Designing a minibinder against L-fucose mutarotase

The target is L-fucose mutarotase from Pseudomonadota.

Target sequence: MLIGIPPMLGPELLATLRAMGHGDEIALVDGNYPALEHARRLIRADGLPLVPLLDAILQVLPVDDFVPQALFRASVKGKAPLADPVHDEMEAVCARRVPGFALVALDGDALYARVRNAHTIIATGEPRLYANIIIRKGVIYPGKEI

Starting binder sequence: QALSAEQKYQYIYLQYRKARGNNPQSPEYLLKLAKEAKKQGNKEQAKQFLQQLYYYAAKKYPKERKKYLKAAIKLLEEMGEKEFADYYRRFLQ

In silico complex, binder last:
């Protein structure tokens, strides 16, 4: 484990998050998502719940403020903005960690297309249906360390 | 190592422009963007702007929340998005 790094972030995931560039997207998907079939790059996190992992990722990954939307979720039955409790949990994490960014729901076809174009898919062990979220990586601005 | 005077100016100007142009939090501005996306035939983009409109209205403009929610519902109905509009209508009480 590393000082200042959430323990849930394993070495492969940390390396991937660091290697992603500005505008690259990562998708966290539930246990039923066809992650192997869809992924350009795949990280297996089958033993991890999605919402705690999302919370851990948002502690280290900047979100893109160069574009109108940078946080996207699945919708119940593929119909935006229908939501289950898992989506309310995602929204609460996003609002706490990245309050300047709205979490927007996508229709099912739009979600699948966006996940297939992601840099990396993280396949979680989340048992709840429609529990998919996409994060577009932003930048670290110069001068923050001063 | 240290930014030049020109680089510092460009950095500050970029931040100012991004706050004004790329990540608007004004529900009134987001409504205009949603209407423009609808005009261009981009229903998906319009729905995303309306979700942002509701999010920021609830967080930053609670006294006007119902006004912006009603405007979003009207636009959704005009686009044939009845299930989306019905979902939002539940939050009017």
């Amino acid at each position: 484990m590393l000082i200042g790094i959430p323990p849930m972030l394993g070495p492969e995931l940390l390396a991937t998050l660091r290697a992603m560039g500005h505008g690259d997207e990562i998708a966290l998907v539930d246990g039923n998502y066809p992650a192997l079939e869809h992924a350009r790059r795949l990280i297996r996190a089958d033993g991890l719940p999605l919402v705690p992992l999302l919370d851990a990722i948002l502690q280290v990954l900047p979100v893109d403020d160069f574009v109108p939307q940078a946080l996207f979720r699945a919708s119940v039955k593929g119909k935006a903005p229908l939501a289950d409790p898992v989506h309310d949990e995602m929204e609460a994490v996003c609002a706490r960690r990245v309050p300047g960014f709205a979490l927007v729901a996508l229709d099912g076809d739009a979600l699948y297309a966006r996940v297939r174009n992601a840099h990396t898919i993280i396949a979680t062990g989340e048992p709840r249906l429609y529990a998919n979220i996409i994060i577009r990586k932003g930048v670290i601005y110069p001068g923050k360390e001063i | 190592q240290a930014l030049s005077a020109e680089q510092k100016y460009q950095y500050i100007y970029l931040q100012y422009r991004k706050a004004r142009g790329n990540n608007p939090q004004s529900p009134e501005y987001l409504l205009k963007l949603a209407k423009e996306a609808k005009k261009q035939g981009n229903k998906e983009q319009a729905k995303q702007f309306l979700q942002q409109l509701y999010y920021y209205a609830a967080k930053k403009y609670p006294k006007e929340r119902k006004k912006y929610l009603k405007a979003a519902i009207k636009l959704l109905e005009e686009m044939g998005e009845k299930e989306f509009a019905d979902y939002y209508r539940r939050f009017l009480q």

All structures and binding outcomes here are computer predictions, and none has been measured in an experiment.

Round 1 changes glutamine 45 to arginine in the binder's third helix, where the glutamine hydrogen-bonds to the target's Gln69. The substitution is expected to reduce affinity, so the starting sequence remains the working design. The arginine only grazes the target's Pro68 and loses the hydrogen bond, probably because its longer side chain overshoots Gln69.

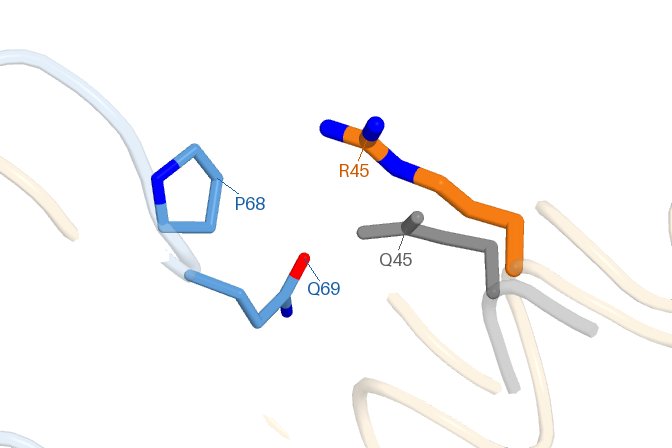
Glutamine 45 to arginine near the target's Pro68 and Gln69, with the old side chain gray, the new one orange and target residues blue. Here and below, any dashes link polar atoms that lie close in one sampled model; the description keeps to bonds found in a majority of the models.

Round 2 changes the neighboring glutamate 44 to isoleucine. The glutamate lightly brushes the target's Leu106 and Ala110. Affinity is expected to fall sharply, and the substitution is dropped. The binder no longer has a reliable predicted placement, an effect that such faint original contacts do not explain.

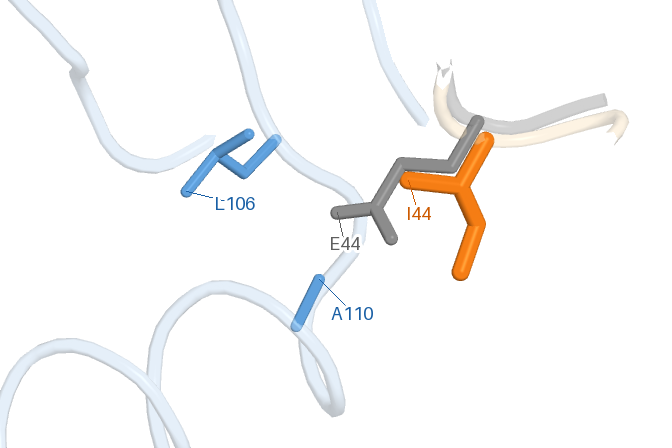
Glutamate 44 to isoleucine, with the target's Leu106 and Ala110.

Round 3 changes glutamate 83 to valine in the binder's fifth helix, where the glutamate rests against the target's Lys79. Expected affinity is about the same, and the working design keeps its glutamate. Valine touches both Lys79 and Leu82 of the target, so a little nonpolar contact may offset the loss of a complementary charge.

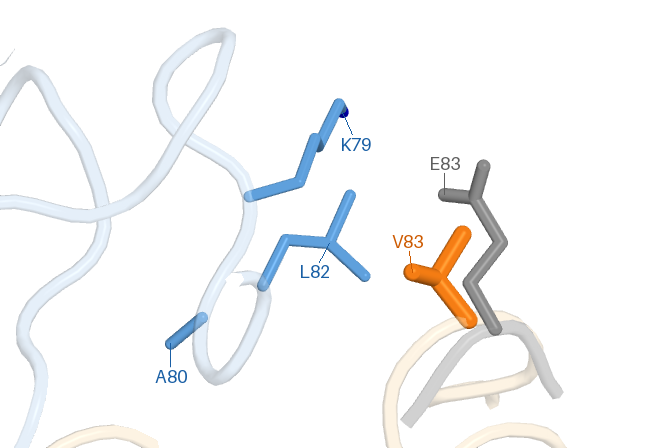
Glutamate 83 to valine, with the target's Lys79, Ala80 and Leu82.

Round 4 combines asparagine 23 to aspartate, glutamate 44 to methionine, phenylalanine 84 to aspartate and tyrosine 87 to tryptophan. Asn23 has no lasting target contact, and Glu44 only its faint ones. Phe84 lies against the target's Ala80 and Pro81, and Tyr87 against Pro81 and Leu82. The set is expected to reduce affinity greatly and is discarded. Again, no dependable binding arrangement emerges. Placing a charge against the nonpolar loop may be costly, as may losing Glu44, but the effects cannot be separated.

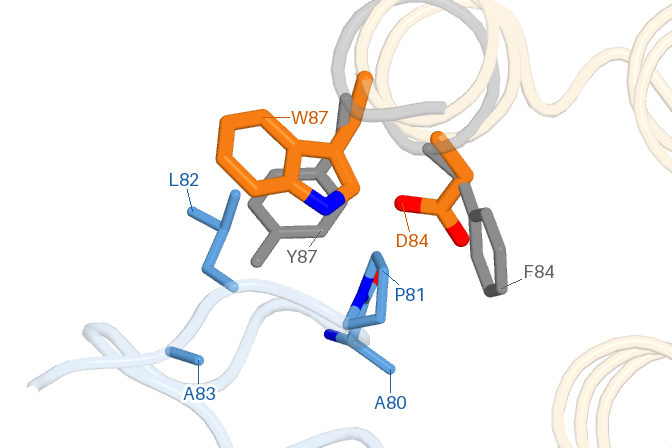
Tyrosine 87 to tryptophan and phenylalanine 84 to aspartate, overlaid on the earlier design's pose beside the target's Ala80, Pro81 and Leu82.

Round 5 changes tyrosine 11 to glutamate, at a position in the binder's first helix with no steady hold on the target. This is expected to reduce affinity, and the tyrosine stays. The glutamate makes no stable contact either, but other contacts shift: the binder's Gln48 leaves the target's Val104, while its Tyr9 reaches the target's Pro142. The effect is presumably indirect, perhaps through the packing of the binder's helices.

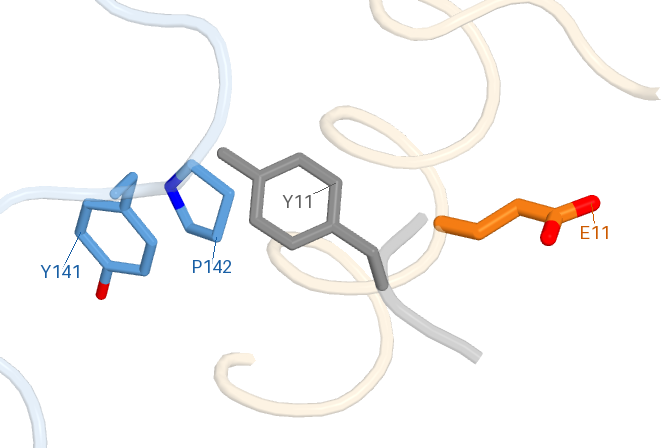
Tyrosine 11 to glutamate, with the target's Tyr141 and Pro142.

Round 6 changes lysine 47 to isoleucine. This third-helix lysine forms a salt bridge with the target's Asp107. A large loss of affinity is expected, so the lysine is retained. The variant cannot be placed on the target with confidence. Isoleucine has no charge to pair with aspartate, which suggests that the bridge helps anchor the helix.

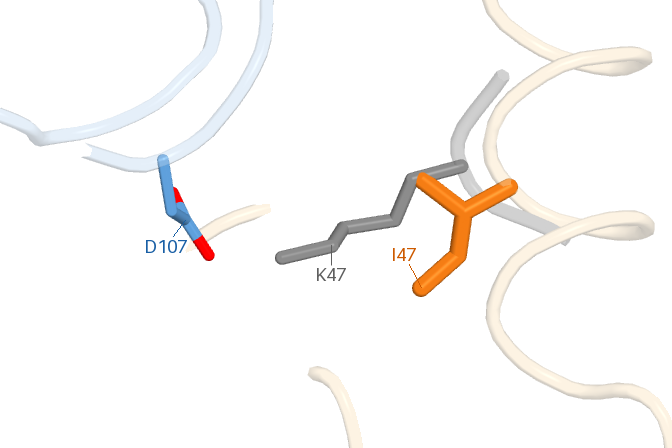
Lysine 47 to isoleucine, with the target's Asp107.

Round 7 changes glutamine 48 to leucine. The glutamine sits against the target's Gln69 and the strand residues Val104 and Leu106. The substitution is expected to enhance affinity greatly, and the variant becomes the working design. Leucine touches the same residues, while the binder's Tyr56 gains packing and a backbone hydrogen bond at the target's Ala102. Burying an amide without a hydrogen-bond partner is costly, so a nonpolar side chain of similar size probably suits this largely hydrophobic patch better.

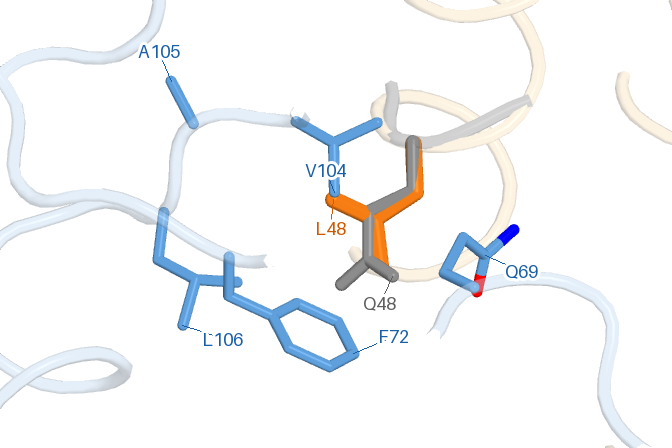
Glutamine 48 to leucine, with the target's Gln69, Phe72, Val104 and Leu106.

Round 8 changes tyrosine 13 to phenylalanine in the first helix, where the tyrosine makes only glancing contact with the target's Phe66. Affinity is expected to rise, and the substitution is carried forward. The new ring nestles against the target's Phe66, Val67 and Pro68, and the binder's Arg17 gains a salt bridge and a backbone hydrogen bond with the target's Asp65. Without a hydroxyl to satisfy, the ring may settle more readily on this nonpolar stretch of loop.

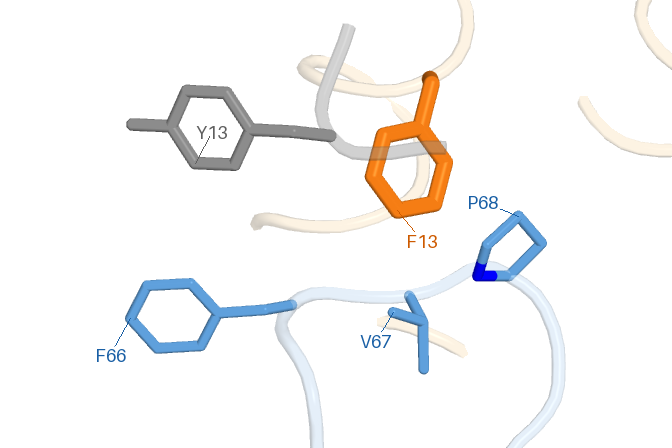
Tyrosine 13 to phenylalanine, with the old binder overlaid on the new pose beside the target's Phe66, Val67 and Pro68.

Round 9 combines glutamate 6 to alanine, glutamine 40 to alanine, phenylalanine 49 to aspartate and phenylalanine 84 to methionine. Glu6 and Gln40 make no regular target contact, Phe49 leans on the target's Pro68, and Phe84 on Pro81. Together they are expected to enhance affinity, and all four enter the working design. The alanines remain outside the interface, Met84 keeps the Pro81 contact, and Asp49 hydrogen-bonds to the target's Gln69. The binder's Tyr9 now meets Pro68, and its Arg20 bonds to the backbone of the target's Gly100. These polar contacts may help, though no single substitution can be credited.

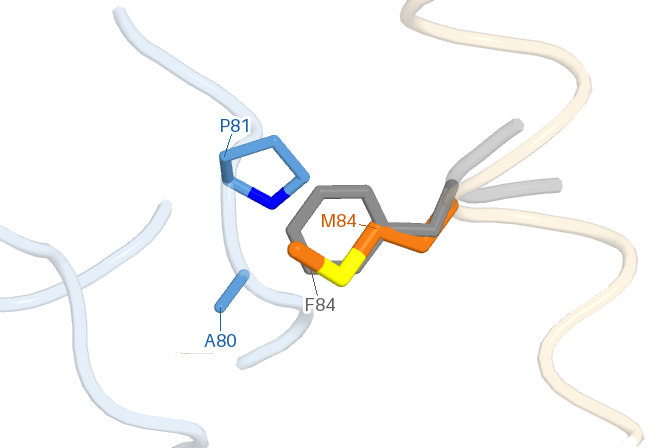
Phenylalanine 84 to methionine, with the target's Ala80 and Pro81.

Round 10 combines serine 26 to threonine, leucine 48 to glutamine, aspartate 49 to threonine and lysine 60 to alanine. Ser26 has no steady target contact. On the target, Leu48 touches Gln69 and Val104, Asp49 bonds to Gln69, and Lys60 bonds to the backbone of Pro99. The combination is expected to reduce affinity sharply and is set aside. Gln48 and Thr49 keep their positions' partners, but Ala60 loses its bond, and the binder's Arg20 releases the target backbone at Asp65, Pro68 and Gly100. Undoing the favorable leucine substitution probably accounts for part of the loss.

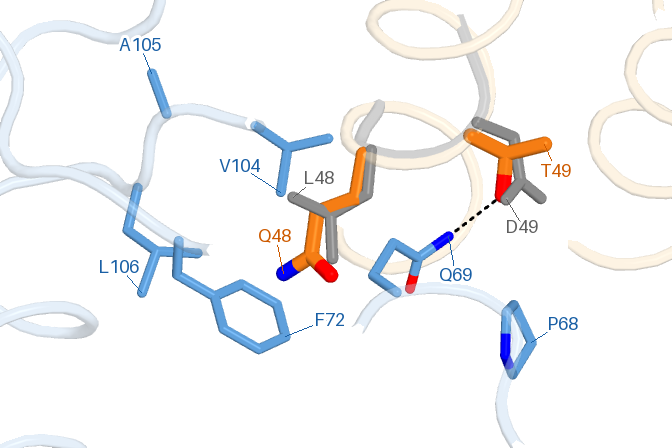
Leucine 48 to glutamine and aspartate 49 to threonine, with the target's Pro68, Gln69, Val104 and Leu106.

Round 11 combines phenylalanine 13 to tyrosine, arginine 20 to lysine, lysine 47 to isoleucine and leucine 48 to phenylalanine. Phe13 covers the target's Phe66 through Pro68, Lys47 pairs with Asp107, and Leu48 meets Gln69 and Val104. Arg20, in a binder loop, hydrogen-bonds to the target backbone at Asp65, Val67, Pro68 and Gly100. Much lower affinity is expected, and the working design stands. Tyr13 keeps the ring contacts and adds backbone hydrogen bonds, and Phe48 meets the target's Gln69, Phe72 and Leu106, but Lys20 and Ile47 lose their hold. Lysine probably cannot span the backbone oxygens that arginine's broad guanidinium group reaches, although its share of the loss is unknown.

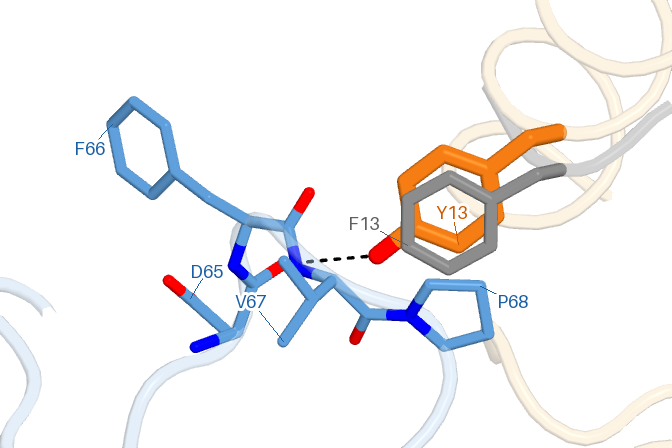
Phenylalanine 13 to tyrosine, with the target's Asp65, Phe66, Val67 and Pro68.

Round 12 changes tyrosine 87 to glutamate. The tyrosine lies across the target's Pro81 and Leu82. This is expected to reduce affinity greatly and is not adopted. Glutamate reaches only Leu82, and the binder's Arg20 and Gly21 lose their bonds to the target's Gly100. A carboxylate is likely a poor replacement for a ring against proline, and the loss appears to spread across the interface.

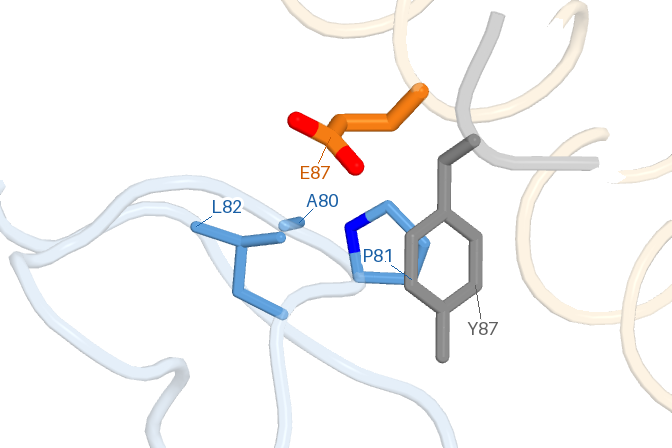
Tyrosine 87 to glutamate, with the target's Ala80, Pro81 and Leu82.

Round 13 combines arginine 20 to lysine, glutamine 52 to asparagine, tyrosine 55 to phenylalanine and tyrosine 88 to leucine. Arg20 holds its backbone network. On the target, Gln52 bonds to Gln69 and the Pro68 backbone, Tyr55 touches Glu91 and Ala102, and Tyr88 touches Pro81. A steep drop in affinity is expected, and none is kept. Asn52 retains the Pro68 bond but not the Gln69 bond, while Lys20, Phe55 and Leu88 make no lasting contact. Even conservative substitutions can remove interactions, and these losses probably add up.

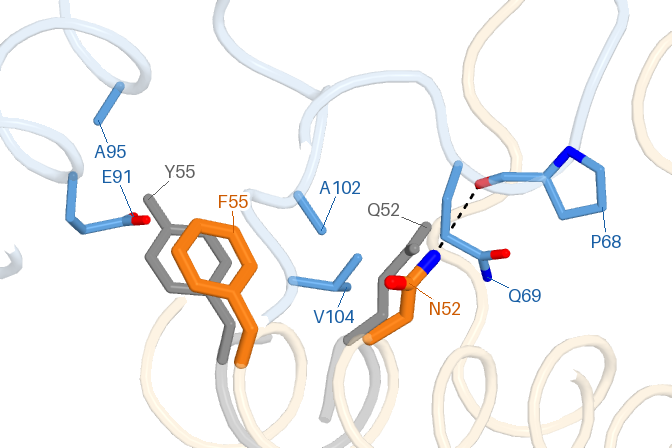
Glutamine 52 to asparagine and tyrosine 55 to phenylalanine, with the target's Pro68, Gln69, Glu91 and Ala102.

Round 14 changes glutamine 51 to glutamate. This third-helix glutamine touches the target's Pro81, Val104 and Ala105 and hydrogen-bonds to the Ala105 backbone. The substitution is expected to reduce affinity greatly, so glutamine stays. Glutamate keeps the Ala105 bond but leaves Pro81, and the binder's Arg20 loses much of its network. The shapes are nearly identical, so the likely cost is a negative charge in nonpolar surroundings.

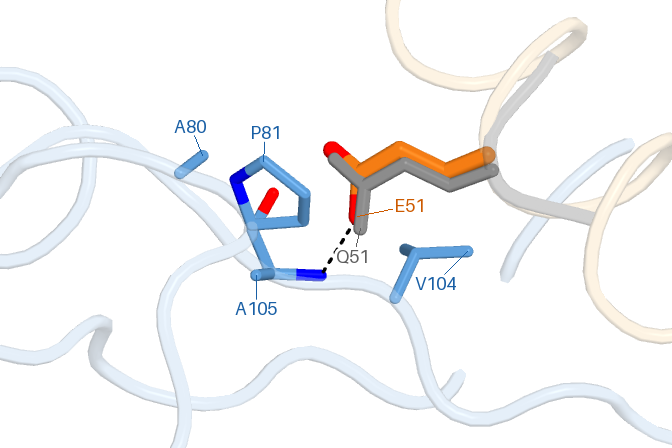
Glutamine 51 to glutamate, with the target's Pro81, Val104 and Ala105.

Round 15 changes glutamine 52 to threonine. Besides bonding to the target's Gln69 and Pro68 backbone, the glutamine rests on Ala102. Expected affinity is essentially unchanged, and the working design stays as it is. Threonine keeps the Gln69 bond and the Ala102 contact, which suggests that the Pro68 bond is dispensable.

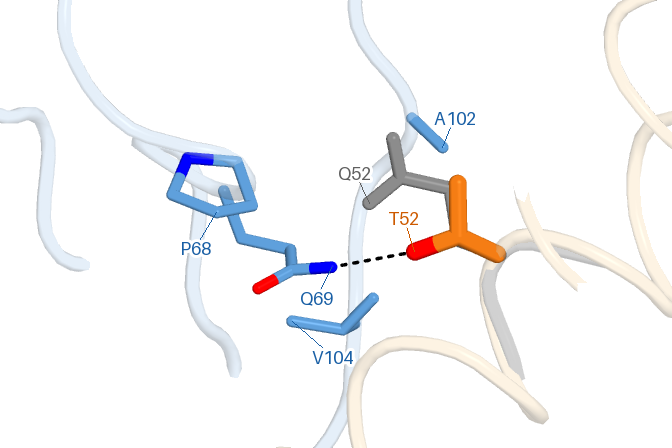
Glutamine 52 to threonine, with the target's Pro68, Gln69 and Ala102.

Round 16 changes aspartate 49 to serine. The aspartate hydrogen-bonds to the target's Gln69. Affinity is expected to fall sharply, and aspartate is retained. Serine also bonds to Gln69, but the binder's Arg17 loses the target's Tyr141, and Arg20 loses the Asp65 and Val67 backbone. Arg20 also let go when threonine held this position in round 10, so the carboxylate may help position that arginine, though the contacts do not establish this.

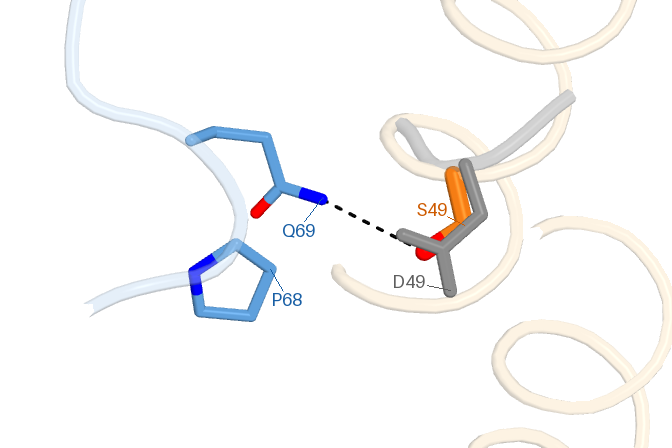
Aspartate 49 to serine, with the target's Pro68 and Gln69.

The best design is the one from round 9, carrying Ala6, Phe13, Ala40, Leu48, Asp49 and Met84. Its modelled interface is confident, and it is expected to enhance affinity greatly over the start.

Final binder sequence: QALSAAQKYQYIFLQYRKARGNNPQSPEYLLKLAKEAKKAGNKEQAKLDLQQLYYYAAKKYPKERKKYLKAAIKLLEEMGEKEMADYYRRFLQ

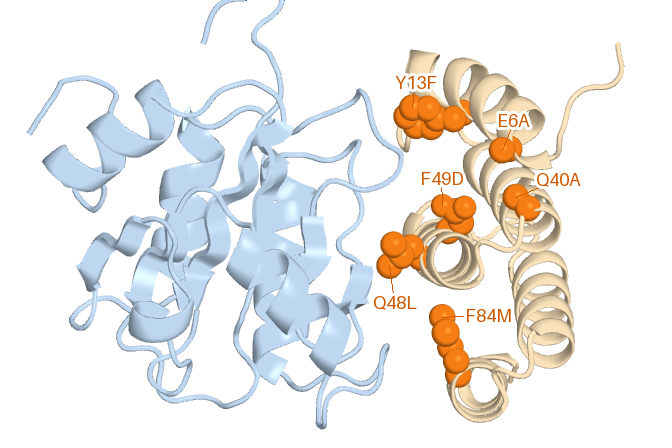
The final complex, with the target pale blue, the binder pale orange and side chains that differ from the start as orange spheres.

For this target, the predictions favor nonpolar side chains on its hydrophobic patches: leucine at binder position 48 against Val104, phenylalanine at 13 against Phe66 through Pro68, and tyrosine at 87 against Pro81 and Leu82. Around these they favor specific polar partners: Lys47 for the target's Asp107, Gln45 and Asp49 for its Gln69, and neutral Gln51 for its Ala105 backbone. The binder's Arg17 pairs with the target's Asp65, and Arg20 ties neighboring target loops together, although Arg20 was never replaced alone. Binder position 52 tolerates threonine, and 83 tolerates valine.

The predictions argue against glutamate at binder positions 11, 51 and 87, isoleucine at 44 and 47, arginine at 45 and serine at 49. They also favor preserving the Arg20 backbone network, which weakens in many of the poorest variants even when the substitution lies elsewhere.